The binder covered a face of the β-sheet of UPF0237 protein E7317_01275, from Clostridia, together with the strand near that protein's C-terminus. This surface offered exposed hydrophobic side chains, small polar groups, several charges and a backbone edge available for strand pairing.

Target sequence: MNEQKKAVVSILGADRKGIIAAVTRVLYEYDVNILDISQTIVSGLFSMILIADISSEHCVFEELKNSLTALGEKLNVQIRIQRSEIFEAMHQI

The starting design was an 84-residue minibinder: DGALIQFFPFRDDDSGELKMDIMIGVAKPDGSYDFYEAEYPITEEGVQKLKDLAAEALKDDPEVAERAIRKIEELAKIAREELQ

The predicted pose of the binder on its target:
């Protein structure tokens, strides 16, 4: 019996100040716990993947998704969230 | 130069269908960036469309494109086995 609901949040875009702070602020507002973070910068490209616990009754997934999409537009980076525990990142330096 | 690729197999909540999202960022020598994103069902046709996008986005780096294409195939297989 699975009690924990997980999602993967991914960010890709040109590096700029405040991406991590802005994303984690939205997650906090939806009572989302971060289970794991992987972040890298390659040639000025910012990539961050985080595994989120979205089990909270205060986390309405569609509202969280819309808030993250709007944040991505504000920061000019791509932000996606999907229910999945499978993720792969590949980069070249 | 550099490229970043993210591969994201998942089950779509609305359709119940297995899908894969990929996002690609390419840093160009002039300091600008190209970004690509696509989401397709994990079907023979959808996987081919994802592979075609990776080949186009990474056309200047064919070894990277080949590795990305192989990863798309690998993750599609894993997703069918693990996500149903």
């Amino acid at each position: 019996m699975n009690e924990q609901k997980k999602a993967v949040v991914s960010i890709l875009g040109a590096d700029r100040k405040g991406i991590i702070a802005a994303v984690t602020r939205v997650l906090y507002e939806y009572d989302v716990n971060i289970l794991d973070i992987s972040q890298t910068i390659v040639s000025g490209l910012f990539s961050m993947i985080l595994i989120a616990d979205i089990s909270s009754e205060h986390c309405v997934f569609e509202e969280l998704k819309n808030s993250l999409t709007a944040l991505g537009e504000k920061l000019n980076v791509q932000i996606r969230i999907q229910r999945s525990e499978i993720f792969e990142a590949m980069h070249q330096i | 130069d550099g490229a970043l690729i993210q591969f994201f197999p998942f089950r779509d909540d609305d359709s119940g269908e297995l899908k894969m999202d990929i996002m690609i960022g390419v840093a160009k020598p002039d300091g600008s960036y190209d970004f690509y994103e696509a989401e397709y069902p994990i079907t023979e046709e959808g996987v081919q469309k994802l592979k075609d996008l990776a080949a186009e986005a990474l056309k200047d780096d064919p070894e990277v494109a080949e590795r990305a294409i192989r990863k798309i195939e690998e993750l599609a297989k894993i997703a069918r086995e693990e996500l149903q």

Binder strand 1 paired with target E88, M90 and Q92. Strands 2 and 3 lay over target L12, L45 and R80, while helix 2 met the target's C-terminal segment. Every structure and effect described here came from a model's prediction of the interface, not from measurement. Each mutant was made from the baseline, the best design up to that point.

## Mutant 1: F35Y+A79I

F35Y+A79I had lower predicted affinity than the starting design. On binder strand 3, F35 had rested against target G13 and L45, whereas tyrosine met target Q78 and the binder shifted. In helix 2, I79 made fuller contact with target I86. The added hydroxyl may have suited the nonpolar patch poorly, but the two mutations were not separated.

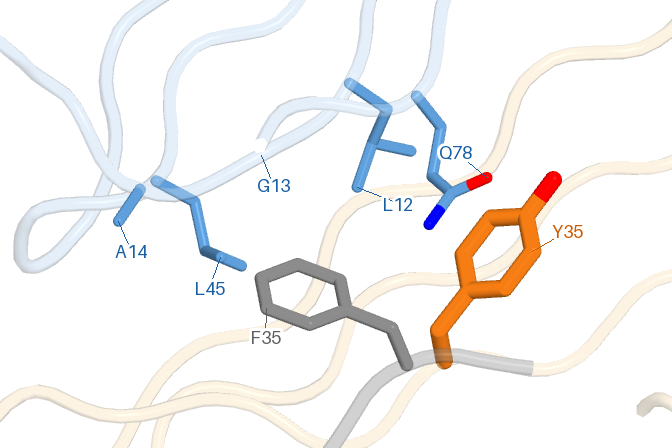
F35Y is shown with the old side chain gray, the new one orange, and target G13, L45 and Q78 among the residues in blue. The close-ups each come from a single predicted structure, whose polar contacts are dashed; the text counts only contacts that most of the models share.

## Mutant 2: F7L+K59R

Predicted affinity was essentially unchanged by F7L+K59R, and the baseline stayed. On strand 1, leucine lost the side-chain contact with target E88 but kept the backbone hydrogen bond, which needs no aromatic ring. Binder loop position 59 made no lasting target contact with either side chain.

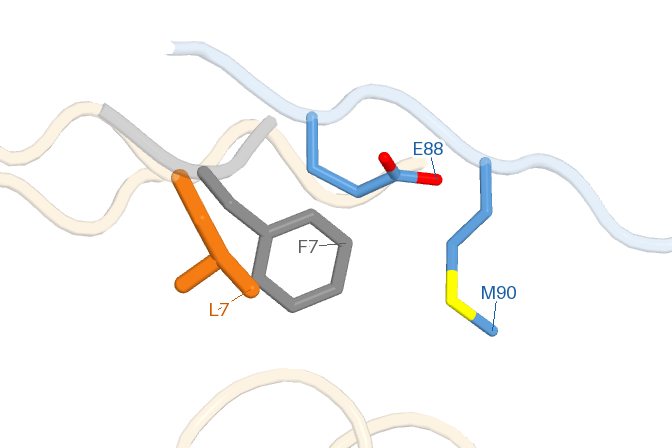
F7L is shown beside target E88 and M90.

## Mutant 3: L4M+E37P

L4M+E37P lowered predicted affinity. On strand 1, M4 kept leucine's contacts and added target T40. On strand 3, proline removed the salt bridge from E37 to target R80, and binder E39 lost its bridge too. Proline lacks both a charge and a backbone NH, making it the more plausible cause.

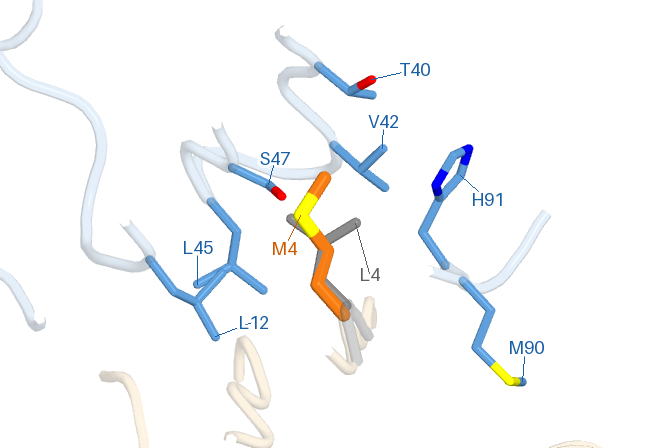
L4M is shown among target L12, T40, V42, L45, S47 and H91.

## Mutant 4: Q6W+D13E

With Q6W+D13E, predicted affinity fell. Tryptophan on strand 1 still hydrogen-bonded to target S47 but lost glutamine's bond to the target I11 backbone. In a binder loop, E13 kept the salt bridge to target R83 while approaching the like charge of target E62. Either change could have been costly.

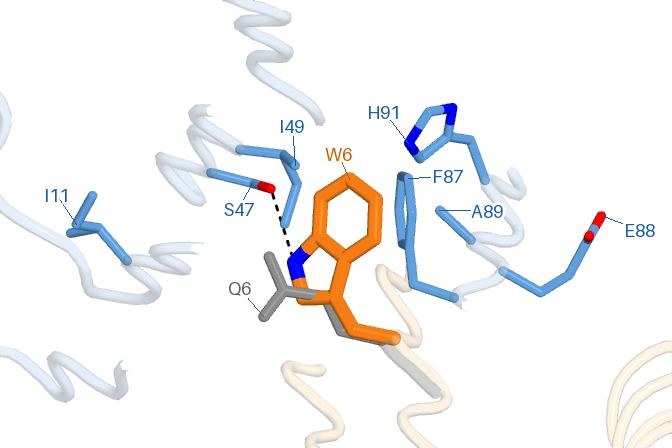
Q6W is shown with target I11, S47, I49, F87 and A89.

## Mutant 5: A79Y+L83I

The helix 2 pair A79Y+L83I gave lower predicted affinity. Where alanine had only grazed target I86, tyrosine lay against it and hydrogen-bonded to target E88. Binder I83, however, lost leucine's contact with target I86, a loss that may have outweighed the gains.

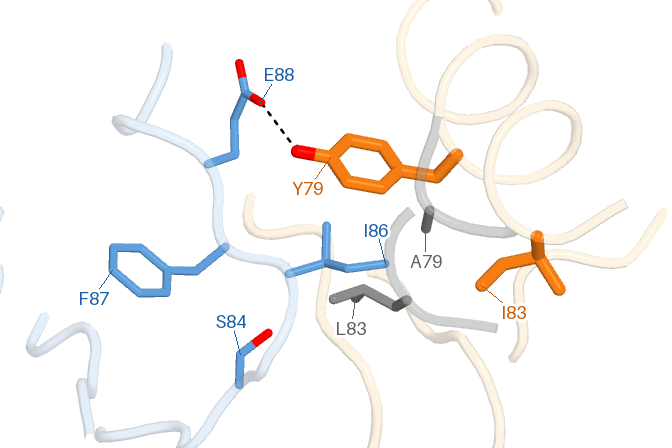
A79Y+L83I is shown near target I86 and E88.

## Mutant 6: F7S+F35E

Predicted affinity was lower for F7S+F35E, and the binder could not be placed reliably. The two rings had covered target E88 and the target's G13 and L45 patch, respectively. Polar replacements presumably removed too much nonpolar surface.

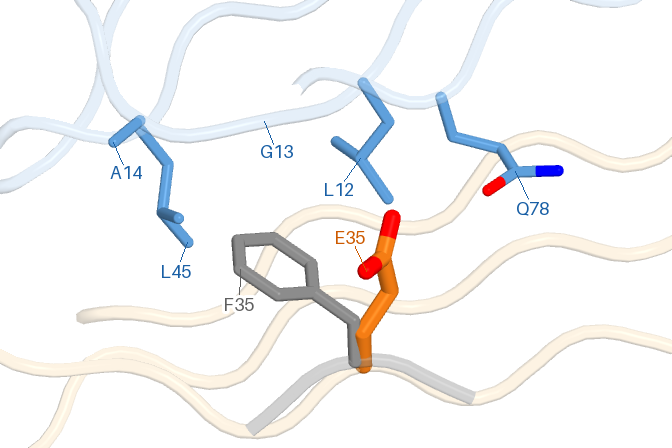
F35E is shown with target G13, A14 and L45.

## Mutant 7: A27L+A68G

A27L+A68G reduced predicted affinity and yielded no dependable model of the complex. A27 on strand 2 had touched target L45, and A68 in helix 2 had just reached target M90. Leucine may have crowded the first site, or glycine may have loosened the helix.

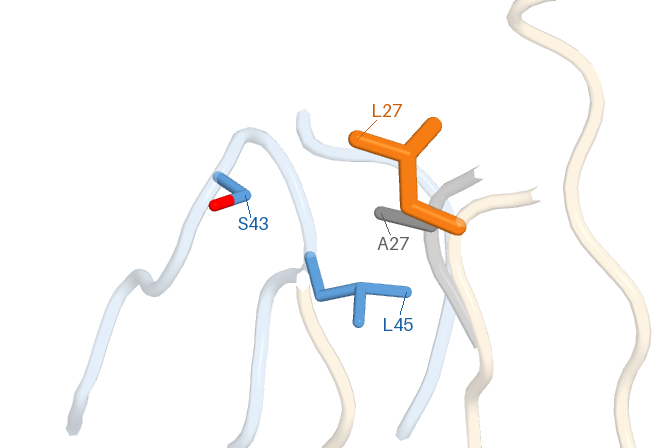
A27L is shown beside target S43 and L45.

## Mutant 8: A3R+L75I

For A3R+L75I, predicted affinity dropped. A3 on strand 1 had paired with the backbone of target Q92, and L75 in helix 2 had leaned on target E88. The mutant's placement was too uncertain for contacts to explain the result.

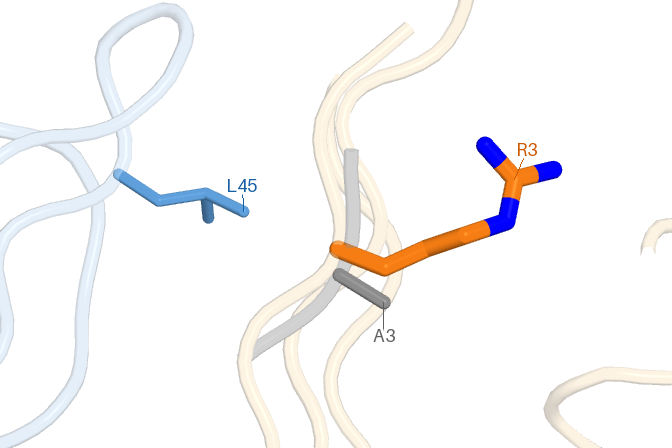
A3R is shown with target L45.

## Mutant 9: F7L+F8V

F7L+F8V gave much higher predicted affinity and became the baseline. On strand 1, L7 retained backbone pairing and packing with target E88. Binder F8 had contacted target V8 and S10, while its replacement contacted target V8 and Q82. Binder D21 also settled against target R80, and binder K71 against target M90.

Because F7L had made little difference in mutant 2, F8V probably supplied most of the gain, although it was never tried alone. Valine favors β-strands, and its smaller size may have let the surfaces fit more closely.

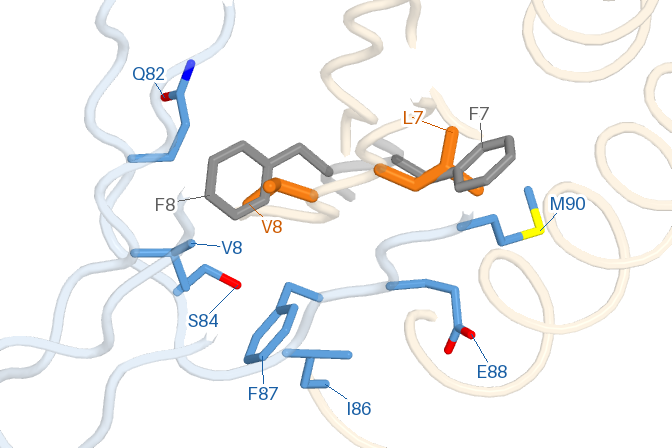
F7L+F8V is shown with target V8, Q82, E88 and M90.

## Mutant 10: I5V+M23Q

Adding I5V+M23Q raised predicted affinity, and both mutations joined F7L+F8V in the baseline. On strand 1, V5 preserved the backbone bond and packing with target M90, though binder L7 lost its packing on target E88. On strand 2, Q23 lay against target L12 and R80 as methionine had, but turned contacts with target S10 and Q78 into hydrogen bonds. An amide of similar length plausibly suited this partly polar site, but a contribution from I5V could not be excluded.

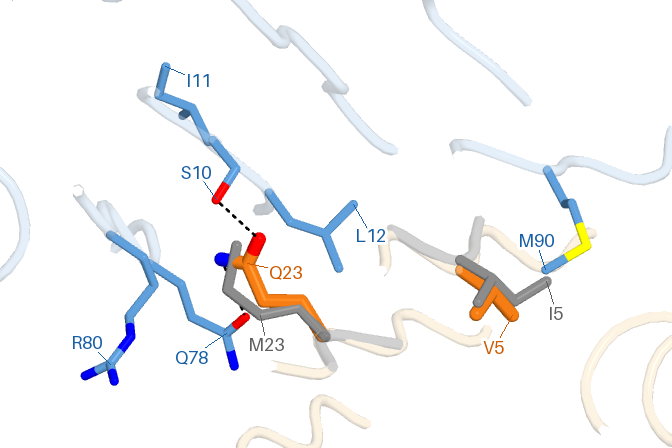
I5V+M23Q is shown with target S10, L12, Q78, R80 and M90.

## Mutant 11: E63A+L83Y

Against the new baseline, E63A+L83Y had lower predicted affinity. In helix 2, position 63 had no stable target contact before or after, while Y83 added target E85 to the contact with target I86. The start of strand 1 lost three interactions with the target's tail: binder A3 with Q92, L4 with H91 and V5 with M90. The local changes did not explain this distant loss.

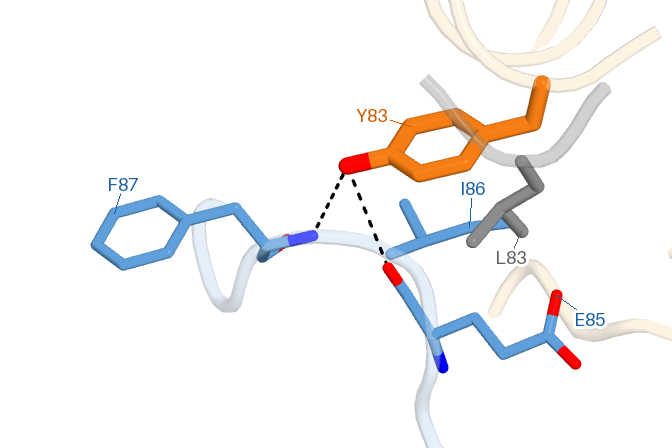
L83Y is shown beside target E85, I86 and F87.

## Mutant 12: D61F+L83Y

Predicted affinity declined with D61F+L83Y. Binder loop residue D61 had brushed target Q92, and phenylalanine found no lasting partner. Y83 stayed on target I86 and hydrogen-bonded to the target E85 backbone, but binder A3 and L4 again lost contacts. Two similar results cast suspicion on the shared tyrosine.

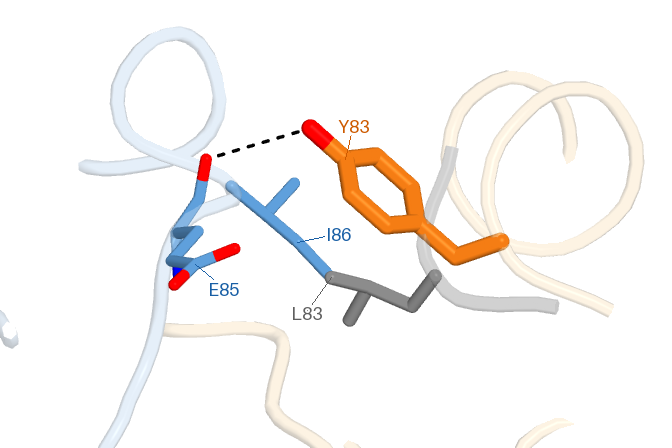
L83Y is shown with target E85 and I86.

## Mutant 13: V64T+K71E

V64T+K71E, both in helix 2, lowered predicted affinity. Position 64 moved from target Q92 to I93. Reversing the charge at position 71 removed the salt bridge to target E88 and the packing on target M90, and strand 1 lost contacts with the tail. Repulsion between the two glutamates was a plausible contributor.

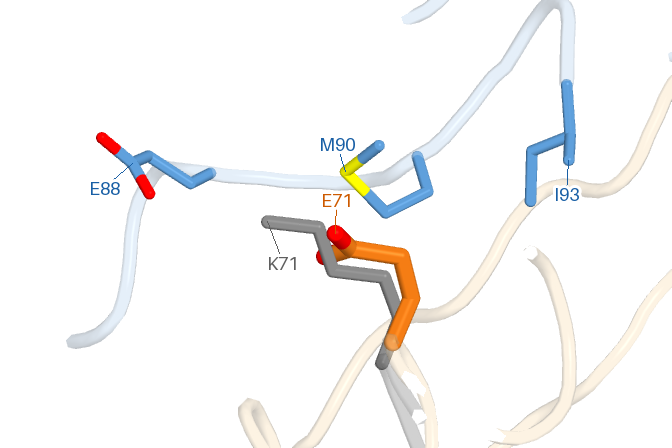
K71E is shown with target E88, M90 and I93.

## Mutant 14: Y33Q+K71E

The predicted affinity of Y33Q+K71E was below the baseline's. On strand 3, Q33 kept tyrosine's contacts with target A14 and L45 and hydrogen-bonded to the target G44 backbone. Binder E71 left target E88 for H91 and I93. These new contacts apparently did not repay the lost salt bridge and strand 1 pairing.

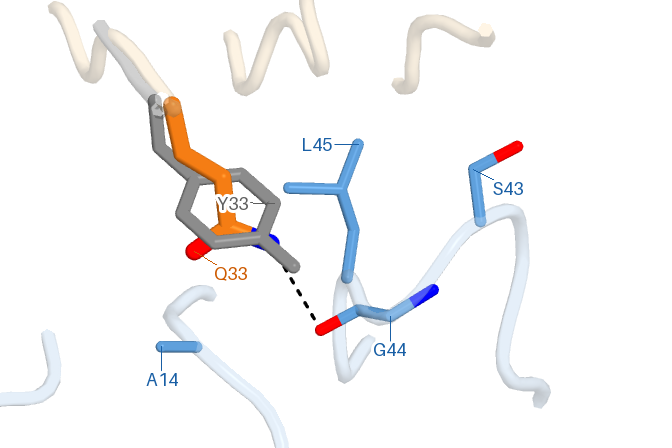
Y33Q is shown beside target A14, G44 and L45.

## Mutant 15: L7F+G25M

L7F+G25M made predicted affinity much lower. G25 on strand 2 had scarcely reached target L12 and L45, whereas methionine pressed on both and on target G13. Binder position 7 lost its backbone bond to target E88 and met H91 and I93 instead, suggesting a displaced tail. Since F7 had paired normally in the starting design, crowding at position 25 was the likelier cause.

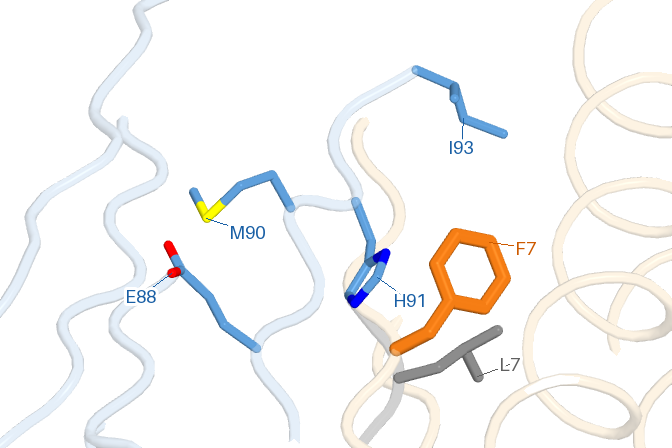
L7F is shown with target E88, M90, H91 and I93.

## Mutant 16: G25R+D61E

Predicted affinity fell sharply with G25R+D61E, and no reliable arrangement of the complex emerged. The loop mutation conserved a charge near target Q92, but arginine put a long, charged chain where glycine had faced target L12 and L45. As in mutant 15, there may have been too little room.

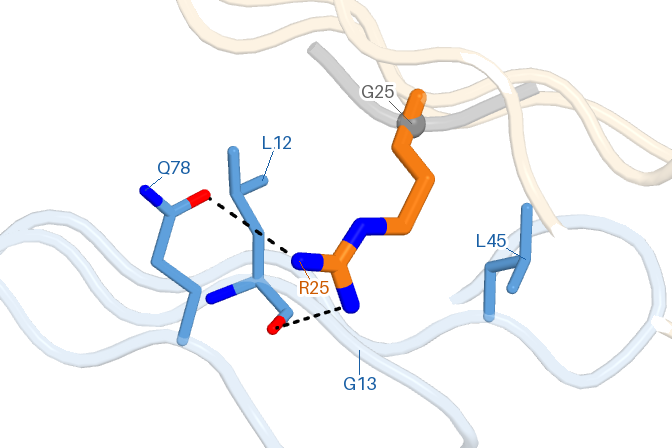
G25R is shown with target L12, G13, L45 and Q78.

## Mutant 17: Q6N+F35M

Q6N+F35M had far lower predicted affinity. Binder N6 kept glutamine's hydrogen bonds to target I11 and S47, and M35 kept target G13 and L45 while losing A14. Strand 1 lost its pairing with target M90 and Q92. The shorter amide might have pulled that strand out of place, but the modest local changes did not account for the size of the drop.

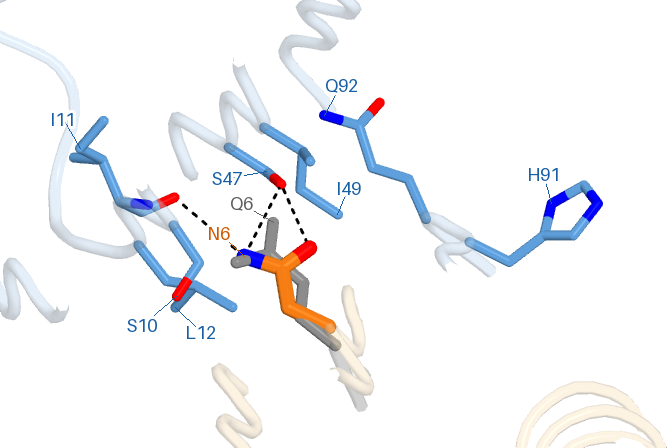
Q6N is shown among target I11, S47 and I49.

## Mutant 18: E39D+K71E

A large fall in predicted affinity followed E39D+K71E. On strand 3, D39 still formed a salt bridge with target R80, while binder E71 exchanged target E88 and M90 for H91 and I93. Binder V5 now paired with target I93 and binder L7 with target H91, so the strand register had slipped. The lysine's salt bridge may have helped hold the original alignment, although pairing had also been lost in mutants that kept it.

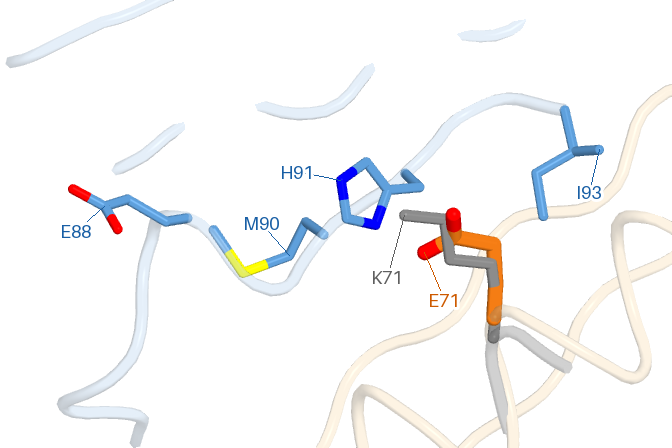
K71E is shown with target E88, M90, H91 and I93.

## Mutant 19: D1Q+F35H

With D1Q+F35H, predicted affinity was much lower. The binder's first residue lost its backbone hydrogen bond to target S43, and strand 1 lost contacts with the tail. Like tyrosine in mutant 1, H35 left the patch around target G13 and L45 for Q78. This suggested that a more polar ring fitted poorly, though D1Q may have shared responsibility.

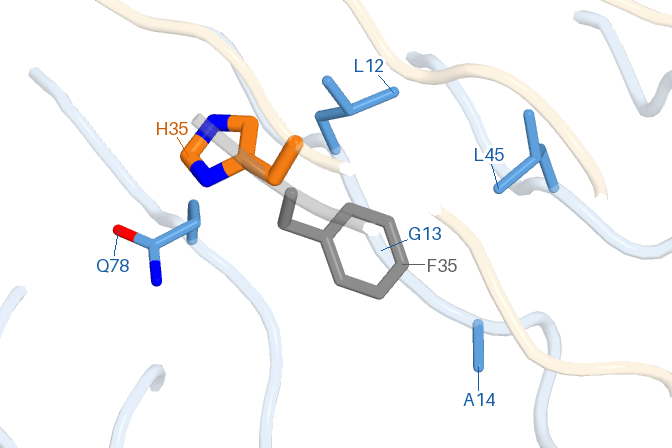
F35H is shown with target G13, A14, L45 and Q78.

## The resulting design

The best design was mutant 10, which carried I5V+F7L+F8V+M23Q and had much higher predicted affinity than the start.

Its sequence was: DGALVQLVPFRDDDSGELKMDIQIGVAKPDGSYDFYEAEYPITEEGVQKLKDLAAEALKDDPEVAERAIRKIEELAKIAREELQ

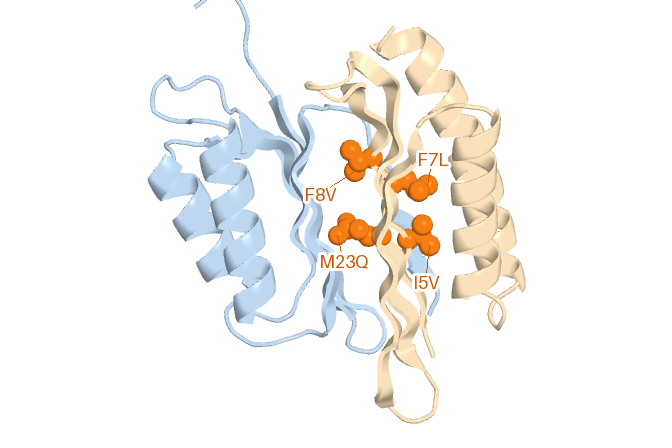
The whole final complex is shown with the target pale blue, the binder pale orange and the side chains that differ from the start as orange spheres.

The predictions favored a binder whose positions 3, 5 and 7 paired with the backbone of target Q92, M90 and E88. Along that strand, they favored aliphatic side chains at positions 4, 5 and 7 and a compact valine at 8. Glutamine suited the polar sites, with binder Q6 reaching target I11 and S47 and binder Q23 reaching target S10 and Q78. Binder Y33 and F35 covered the patch around target L45, beside small residues at 25 and 27. Complementary charges completed the interface: binder D21, E37 and E39 around target R80, binder D13 at target R83, and binder K71 at target E88.

Because mutations came in pairs, the clearest warnings were those that recurred. The predictions disfavored mutants with bulk at binder position 25 or 79, a negative charge at 71, or a replacement for Q6, F35 or L83. Extra side-chain contacts never raised predicted affinity when strand 1 lost its original pairing with the target's tail.